The target is an ABM domain-containing protein from Alphaproteobacteria. Its site combines a helical face with a neighbouring stretch of beta strand, and the binder is an antibody Fv.

Target sequence: MSRKPVVRMAELEIDPDTLETYRALLTEEIEASLALEDGVLSLSAVSIRDNPNRIRILEVYADQEAYEAHLRTPHFLKYKNQTAHMVTSLTLIEVDPIAMRAKP

Starting antibody: VH: EVQLVQSGAEVKKPGSSVKVSCKASGGDFRIYEISWVRQAPGQGLEWMGGITLILGTTNYAQKFQGRVTITADESTSTAYMELSSLRSEDTAVYYCARGYIDSGGFESWGQGTLVTVSS VL: NFMLTQPHSVSESPGKTVTISCTRSSGSITSSNVYWYQQRPGSAPTTVIYRNSYRPSGVPDRFSGSIDSSSNSASLTISGLKTEDEADYYCQSSDYSQKEIVFGGGTKLTVL

The predicted pose of the binder on its target:
């Protein structure tokens, strides 16, 4: 039985006044997700050079169940609750992998 | 697949309140954002507010602030919308609609509940 | 809040193609995802496009959605029109700064 990965690009804009706090919360969430959830295969977050309030996150989940389990975790919920007022725009883009590789 | 089933039509007098239910089946109710959207006769869709149970958050459209209350009961997978101080212009079909956290929109809709406000 | 403006009505013949526009009044159309809903007379809305351009299972591939950032708009395109496509169509986006959902005014599609 094959799993169908959920691969998604999140594009966010963050209120500049809260950017430092947002980055800390996002880092904590990403580190907890990778450490505690086998179904979170990759979370890579970057900011746009010269526009640090513009964030891009490539999210890779093993399948739909893994994505839904992620939404229930304490570390995700902490991130969402504490950053809700910091996010001024958000789009989620469904993407198809061409190649996704990382060195050990 | 998520199905949303709403309570039946209601006839109400001006000044009273109405509470409409929306029962979800399938999926995990906690991670949904459940919104209420109404449609007056011959009019477009109007968002009233929404609730995300697992985040403990509720948001209301400014127009309805103070008159609408949205709640949910996890044990029955049911969301509720209560509209108080009813007027004749509140006559509409009331829909619940569901999306995931962060989706920004709706993937499933209830069948609608007609609320008629008349003397 | 921003507004989403749609034409009041559009019409076209069976087999032809129609495009319904959805123009955002302030801020960028790309600041949140756009959804499209179909509502047949007497029925609840159903989702025909989610997250700008994707079709739910069961929606024919003749329905497509797109974003045009230069005109600050989204579009729903229906090719190979069928009489069953006659319905009202609504676009929808989110206003994250106000924590509100915004609908377009709706477009009545008539298939002649």

All structures here are computed, and every effect on binding is a judgement from a prediction model's assessment of the interface, not a measurement. Residues are numbered sequentially along each chain, and each step is compared with the baseline, the best design so far.

Q: Heavy-chain Asp102 forms a salt bridge with target Lys80 and rests on Leu90, while light-chain Ser31 hydrogen-bonds backbone to backbone with target Leu90. What do heavy-chain D102E and light-chain S31R do?

A: Predicted binding is about the same, so the baseline stays. Glu102 keeps the salt bridge, and Arg31 keeps the backbone bond while adding others to target Thr88 and Ser89 and pairing with Glu13. Light-chain Lys99 loses its bond to target Ala84. Extra contacts need not mean a better design.

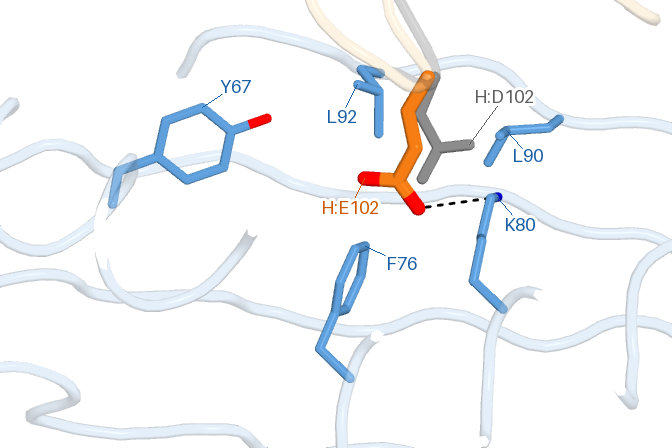
Heavy-chain D102E, with the old side chain gray, the new one orange, and target residues including Phe76, Lys80 and Leu90 blue. Throughout, dashed lines are the polar contacts of just the one model drawn; the text follows the consensus of the predictions, so the two can differ.

Q: Heavy-chain Thr52 has no lasting target contact, and light-chain Thr30 just grazes target Thr91. How do heavy-chain T52V and light-chain T30G fare?

A: The modelled interaction is essentially unchanged, and neither is kept. Val52 stays out of contact and Gly30 only brushes target Ser89 and Thr91, suggesting that neither threonine contributes much.

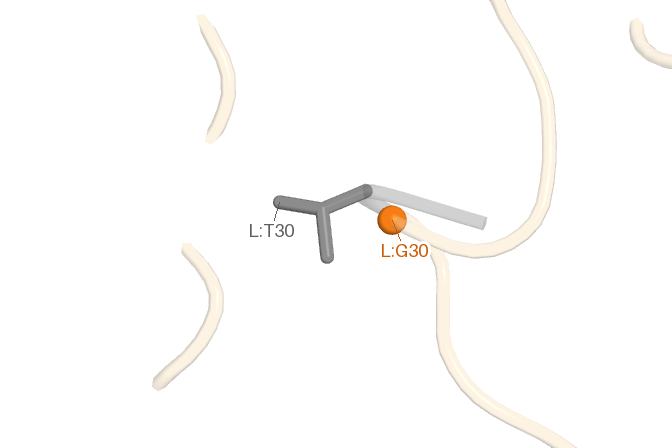
Light-chain T30G, with no target residue near enough to draw.

Q: Light-chain Tyr54 lies against target Glu94 and hydrogen-bonds to its backbone. What happens with Y54N alone?

A: This mutation is predicted to improve binding and enters the baseline. Asn54 still touches Glu94 but lacks the hydrogen bond. A smaller side chain may fit more easily, though the contacts do not explain the gain.

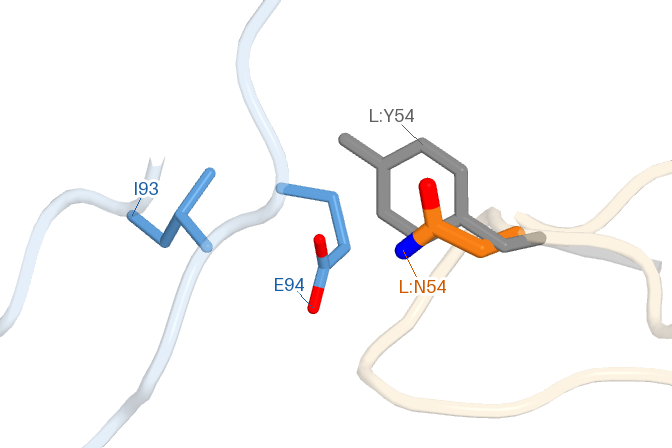
Light-chain Y54N beside target Ile93 and Glu94.

Q: Heavy-chain Ile31 nestles against target Glu68, Leu71 and Arg72, and heavy-chain Ile54 against target Arg72 and Leu77. Light-chain Ser32 skims target Leu90 and Thr91. What follows from heavy-chain I31S and I54W with light-chain S32V?

A: The variant is expected to be a much weaker binder and is dropped. The model cannot place it reliably on the target. Shrinking one isoleucine and enlarging the other could spoil the fit against the helices, but no single mutation can be blamed.

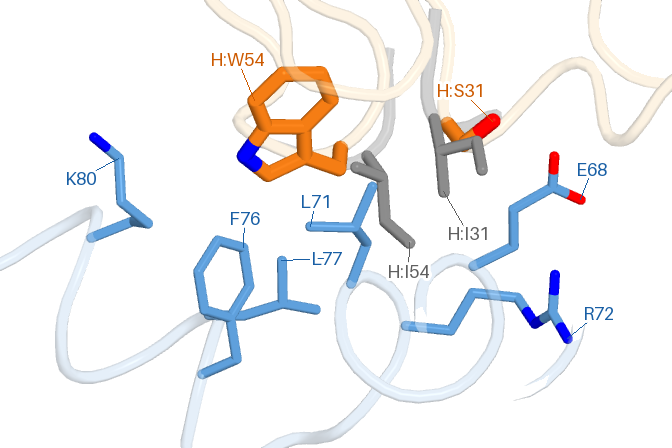
Heavy-chain I54W and I31S, laid onto the earlier pose near target Glu68, Leu71, Arg72 and Leu77.

Q: Light-chain Ser31 bonds to the backbone of target Leu90, while light-chain Asn33 touches target Thr91 and bonds to the backbone of Leu92. What about S31Y with N33Y?

A: The pair is predicted to impair binding severely, and the baseline stands. No dependable pose emerges. Two aromatic rings may be too bulky for such a close approach to the strand.

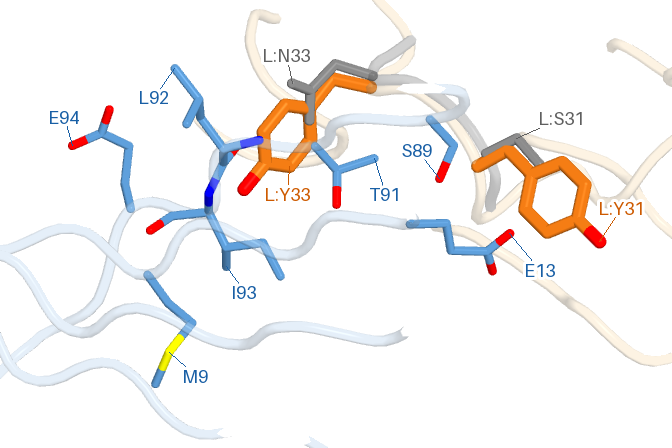
Light-chain N33Y and S31Y, overlaid on the earlier pose near target Ser89, Thr91 and Leu92.

Q: Heavy-chain Ile31 contacts target Glu68, Leu71 and Arg72, and heavy-chain Leu55 lightly touches target Leu77, Lys80 and Asn81. How does a step with I31L and L55V turn out?

A: It gives a poorer predicted binder and is set aside. Leu31 keeps the same neighbours and Val55 settles on Asn81, while heavy-chain Tyr100 loses its hydrogen bond to target Gln64. Both swaps preserve hydrophobicity, so shape is the likelier cause.

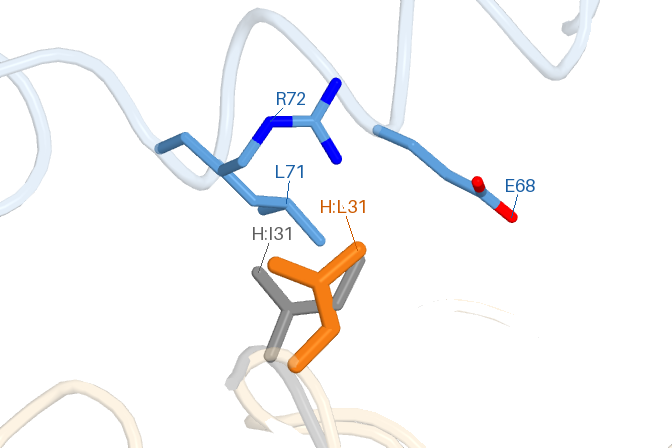
Heavy-chain I31L with target Glu68, Leu71 and Arg72.

Q: Neither Leu53 nor Gly104 of the heavy chain touches the target consistently. What comes of L53P with G104I?

A: The modelled interaction gets stronger, and both are carried forward. Neither new residue makes steady contact, but their neighbours shift. Heavy-chain Leu55 meets target Lys80, heavy-chain Tyr100 meets target Tyr67, and heavy-chain Asp102 trades target Lys80 and Leu90 for a hydrogen bond to Tyr67. Adding proline and removing glycine both restrict a backbone, so either may favor a better loop shape.

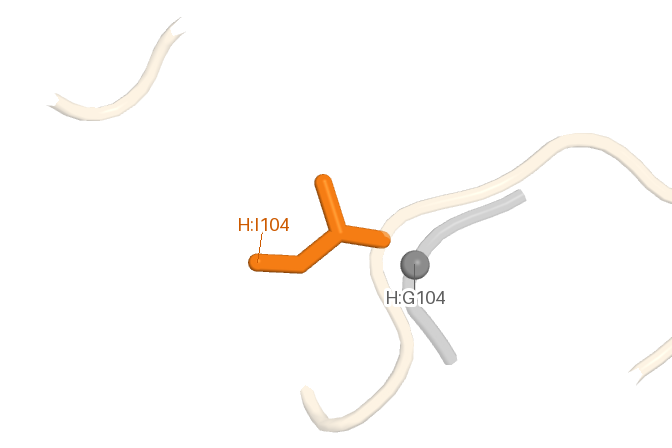
Heavy-chain G104I, with no target residue within drawing distance.

Q: Heavy-chain Asp28 forms a salt bridge with target Arg72, beside the helical patch under heavy-chain Ile31. Light-chain Tyr96 leans on target Val87 and Leu90. What do heavy-chain D28S and I31L do with light-chain Y96V?

A: They make a far poorer predicted binder and are discarded. Without a trustworthy pose, the cause is uncertain. The step removes a charge partner for Arg72 and an aromatic ring, and also reshapes position 31.

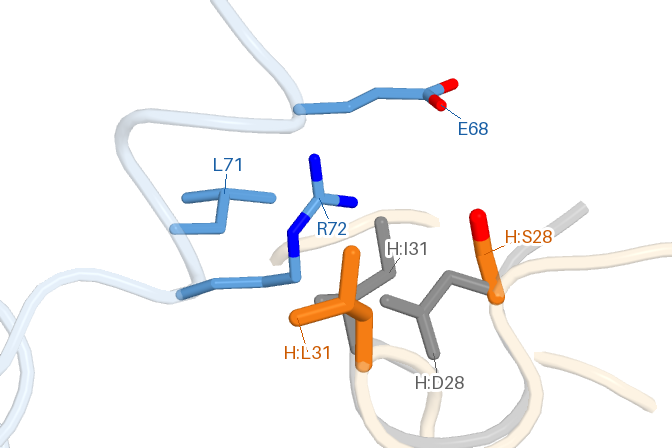
Heavy-chain I31L and D28S, placed on the earlier pose beside target Glu68, Leu71 and Arg72.

Q: In the light chain, Ser32 grazes target Leu90 and Thr91, Tyr96 contacts target Val87 and Leu90, and Lys99 bonds to the backbone of target Ala84. What is the effect of S32N, Y96F and K99Q?

A: Predicted binding holds level, and the baseline is unchanged. Asn32 remains peripheral, Phe96 keeps the ring's contacts and adds target Thr88, and Gln99 lets go of the target. The tyrosine hydroxyl and the lysine's bond appear dispensable, although opposing effects could cancel.

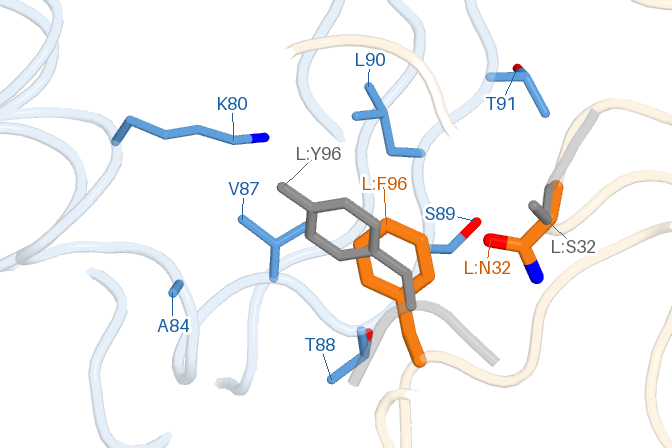
Light-chain Y96F and S32N near target Val87, Thr88, Ser89, Leu90 and Thr91.

Q: Light-chain Asn33 meets target Thr91 and the backbone of Leu92, and light-chain Tyr96 covers target Val87 and Leu90. Where do N33M and Y96L lead?

A: The modelled interaction gets weaker, so neither is adopted. Met33 touches Thr91 and Leu92 without the backbone hydrogen bond, and Leu96 contacts target Ser89 in place of Val87 and Leu90. Losing either the polar bond or the ring could be responsible.

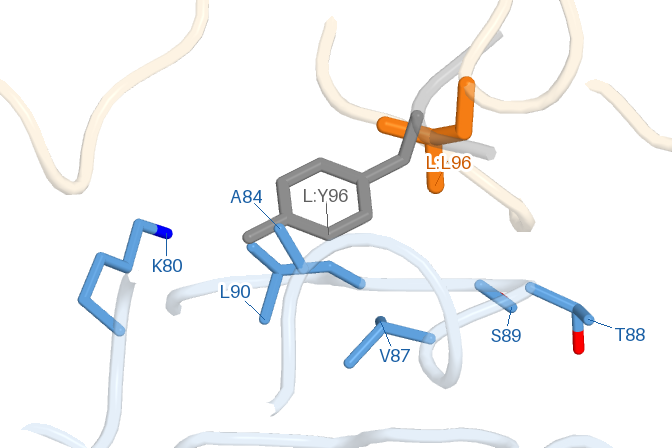
Light-chain Y96L near target Val87, Ser89 and Leu90.

Q: Heavy-chain Ile31 sits against target Glu68, Leu71 and Arg72, and light-chain Lys99 bonds to the backbone of target Ala84. How about heavy-chain I31K with light-chain K99F?

A: This step is predicted to impair binding sharply and is rejected. The model finds no convincing arrangement. A lysine beside Arg72 could bring charge repulsion, though Phe99 may share the blame.

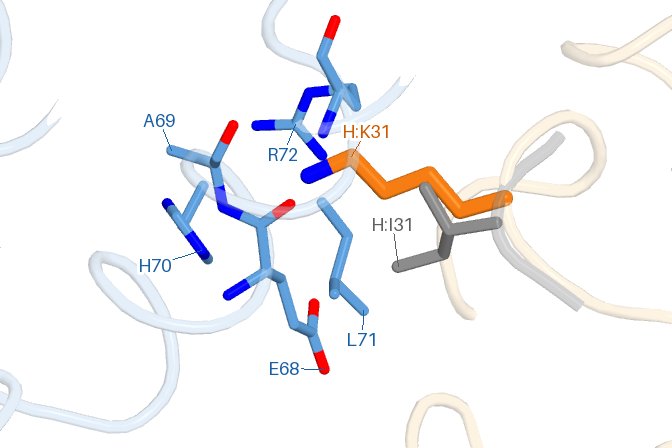
Heavy-chain I31K, superimposed on the earlier pose near target Glu68, Leu71 and Arg72.

Q: What happens when heavy-chain Ile31, on that same patch of target Glu68, Leu71 and Arg72, is changed alone, as I31Y?

A: The result is expected to be a weaker binder, so isoleucine stays. Tyr31 touches target Arg72 and Leu77, leaving Glu68 and Leu71. Arg72 also loses its salt bridge with heavy-chain Asp28 and its contact with heavy-chain Ile54. The ring seems too large for this spot, disturbing the interactions around it.

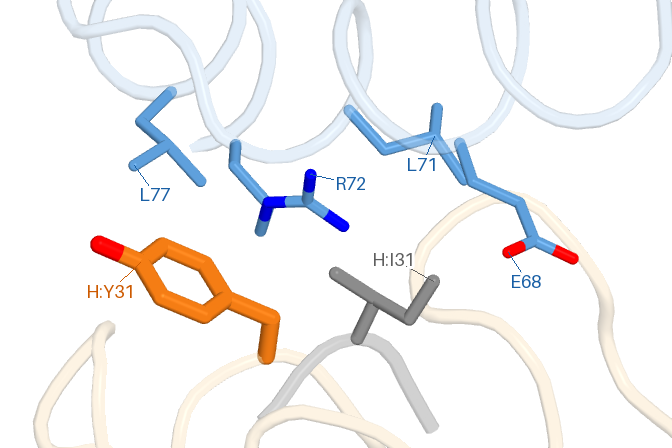
Heavy-chain I31Y with target Glu68, Leu71, Arg72 and Leu77.

Q: Heavy-chain Ser103 only just reaches target Leu92, and light-chain Tyr96 rests on target Val87 and Leu90. What do heavy-chain S103D and light-chain Y96F bring?

A: They yield a better predicted binder, which becomes the baseline. Asp103 still only skims Leu92, Phe96 lies on target Ser89 and Leu90, and heavy-chain Tyr100 and Asp102 gain contact with target Leu71. Those Leu71 contacts also appear in the earlier, neutral step containing Y96F, so they do not explain the gain. Asp103 may matter, but it is never tested alone.

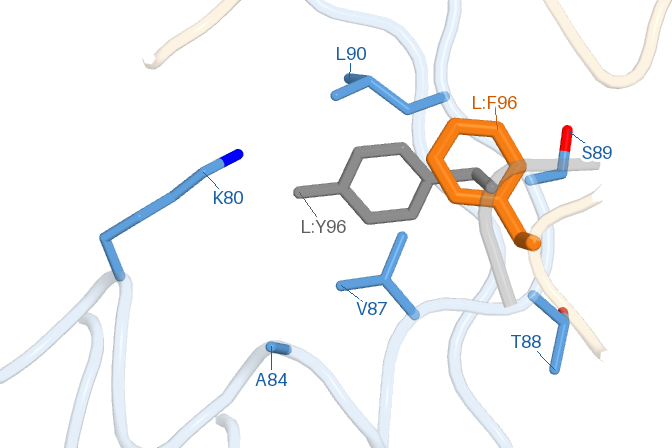
Light-chain Y96F beside target Val87, Ser89 and Leu90.

Q: Light-chain Asn33 touches target Thr91 and bonds to the backbone of Leu92, while light-chain Asn54 touches target Glu94. How do N33I and N54R compare?

A: The modelled interaction gets much weaker, and both asparagines stay. Ile33 contacts Thr91 and Leu92 but, like methionine, loses the backbone bond. Arg54 touches Glu94 without forming a salt bridge. The missing bond is a plausible cause, as is renewed bulk at position 54.

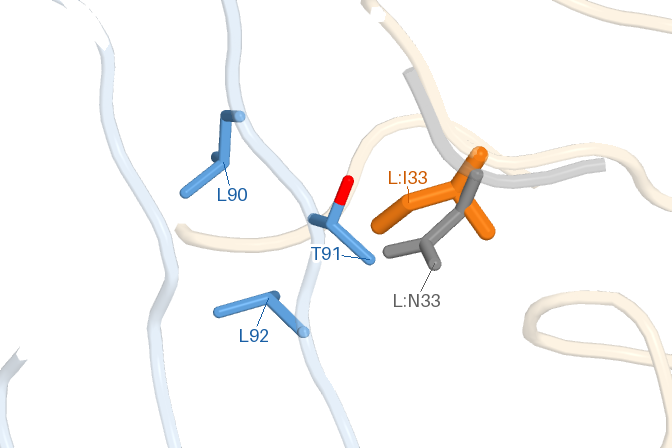
Light-chain N33I with target Leu90, Thr91 and Leu92.

Q: Heavy-chain Ile31 presses on target Glu68, Leu71 and Arg72, heavy-chain Tyr32 brushes target Glu68, and light-chain Ser94 has no regular contact. What results from heavy-chain I31V and Y32W with light-chain S94A?

A: Together they are predicted to improve binding, and all three are kept. Val31 retains isoleucine's partners, probably helped by its similar branched shape, while Trp32 and Ala94 make no steady contact. The contacts do not reveal which mutation helps.

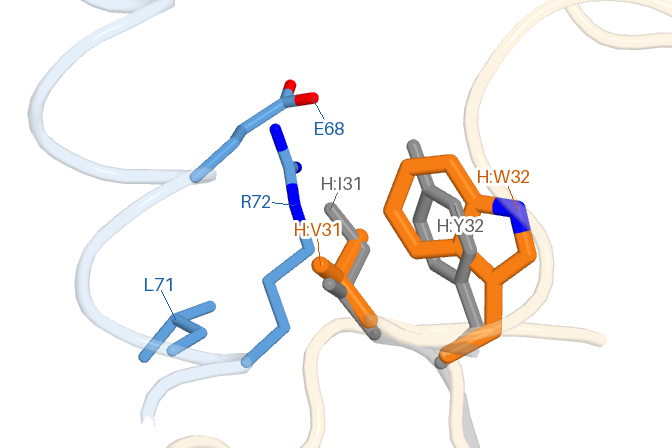
Heavy-chain I31V and Y32W near target Glu68, Leu71 and Arg72.

This baseline is the best design overall and a far better predicted binder than the start. It carries heavy-chain I31V, Y32W, L53P, S103D and G104I, and light-chain Y54N, S94A and Y96F.

Final antibody: VH: EVQLVQSGAEVKKPGSSVKVSCKASGGDFRVWEISWVRQAPGQGLEWMGGITPILGTTNYAQKFQGRVTITADESTSTAYMELSSLRSEDTAVYYCARGYIDDIGFESWGQGTLVTVSS VL: NFMLTQPHSVSESPGKTVTISCTRSSGSITSSNVYWYQQRPGSAPTTVIYRNSNRPSGVPDRFSGSIDSSSNSASLTISGLKTEDEADYYCQSADFSQKEIVFGGGTKLTVL

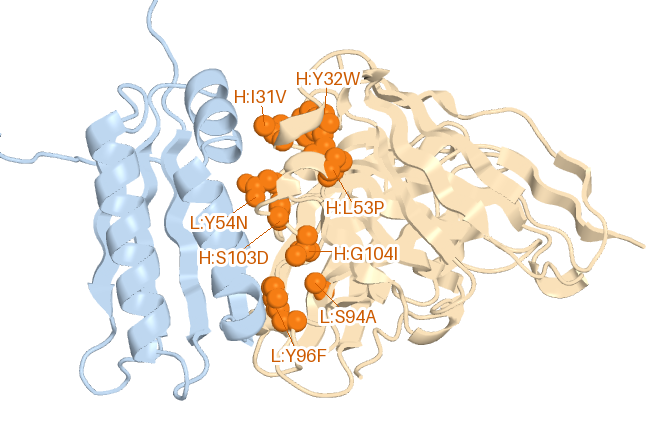
The final complex, with the target pale blue, the binder pale orange, and side chains that differ from the start as orange spheres.

On the target's helices, the predictions favor a compact, beta-branched hydrophobic residue, valine or isoleucine, at heavy-chain position 31. Tyrosine fares worse there, as do combinations containing leucine, serine or lysine. Around it, the best model keeps heavy-chain Asp28 and Ile54 against target Arg72. Heavy-chain Tyr100 bonds to target Gln64 and Glu68, and heavy-chain Asp102 engages target Tyr67 and Arg8. The paired change to heavy-chain Pro53 and Ile104 suggests that loop shape matters even away from direct contact.

Along the strand, the predictions favor light-chain Asn33 bonded to the backbone of target Leu92, the backbone of light-chain residue 31 paired with target Leu90, and an aromatic ring at light-chain position 96. Beside target Glu94, which pairs with light-chain Arg51, they prefer asparagine to tyrosine at light-chain position 54. They argue against hydrophobic or bulky replacements for Asn33 and aliphatic ones at position 96, though that evidence comes from mutations tested in combination.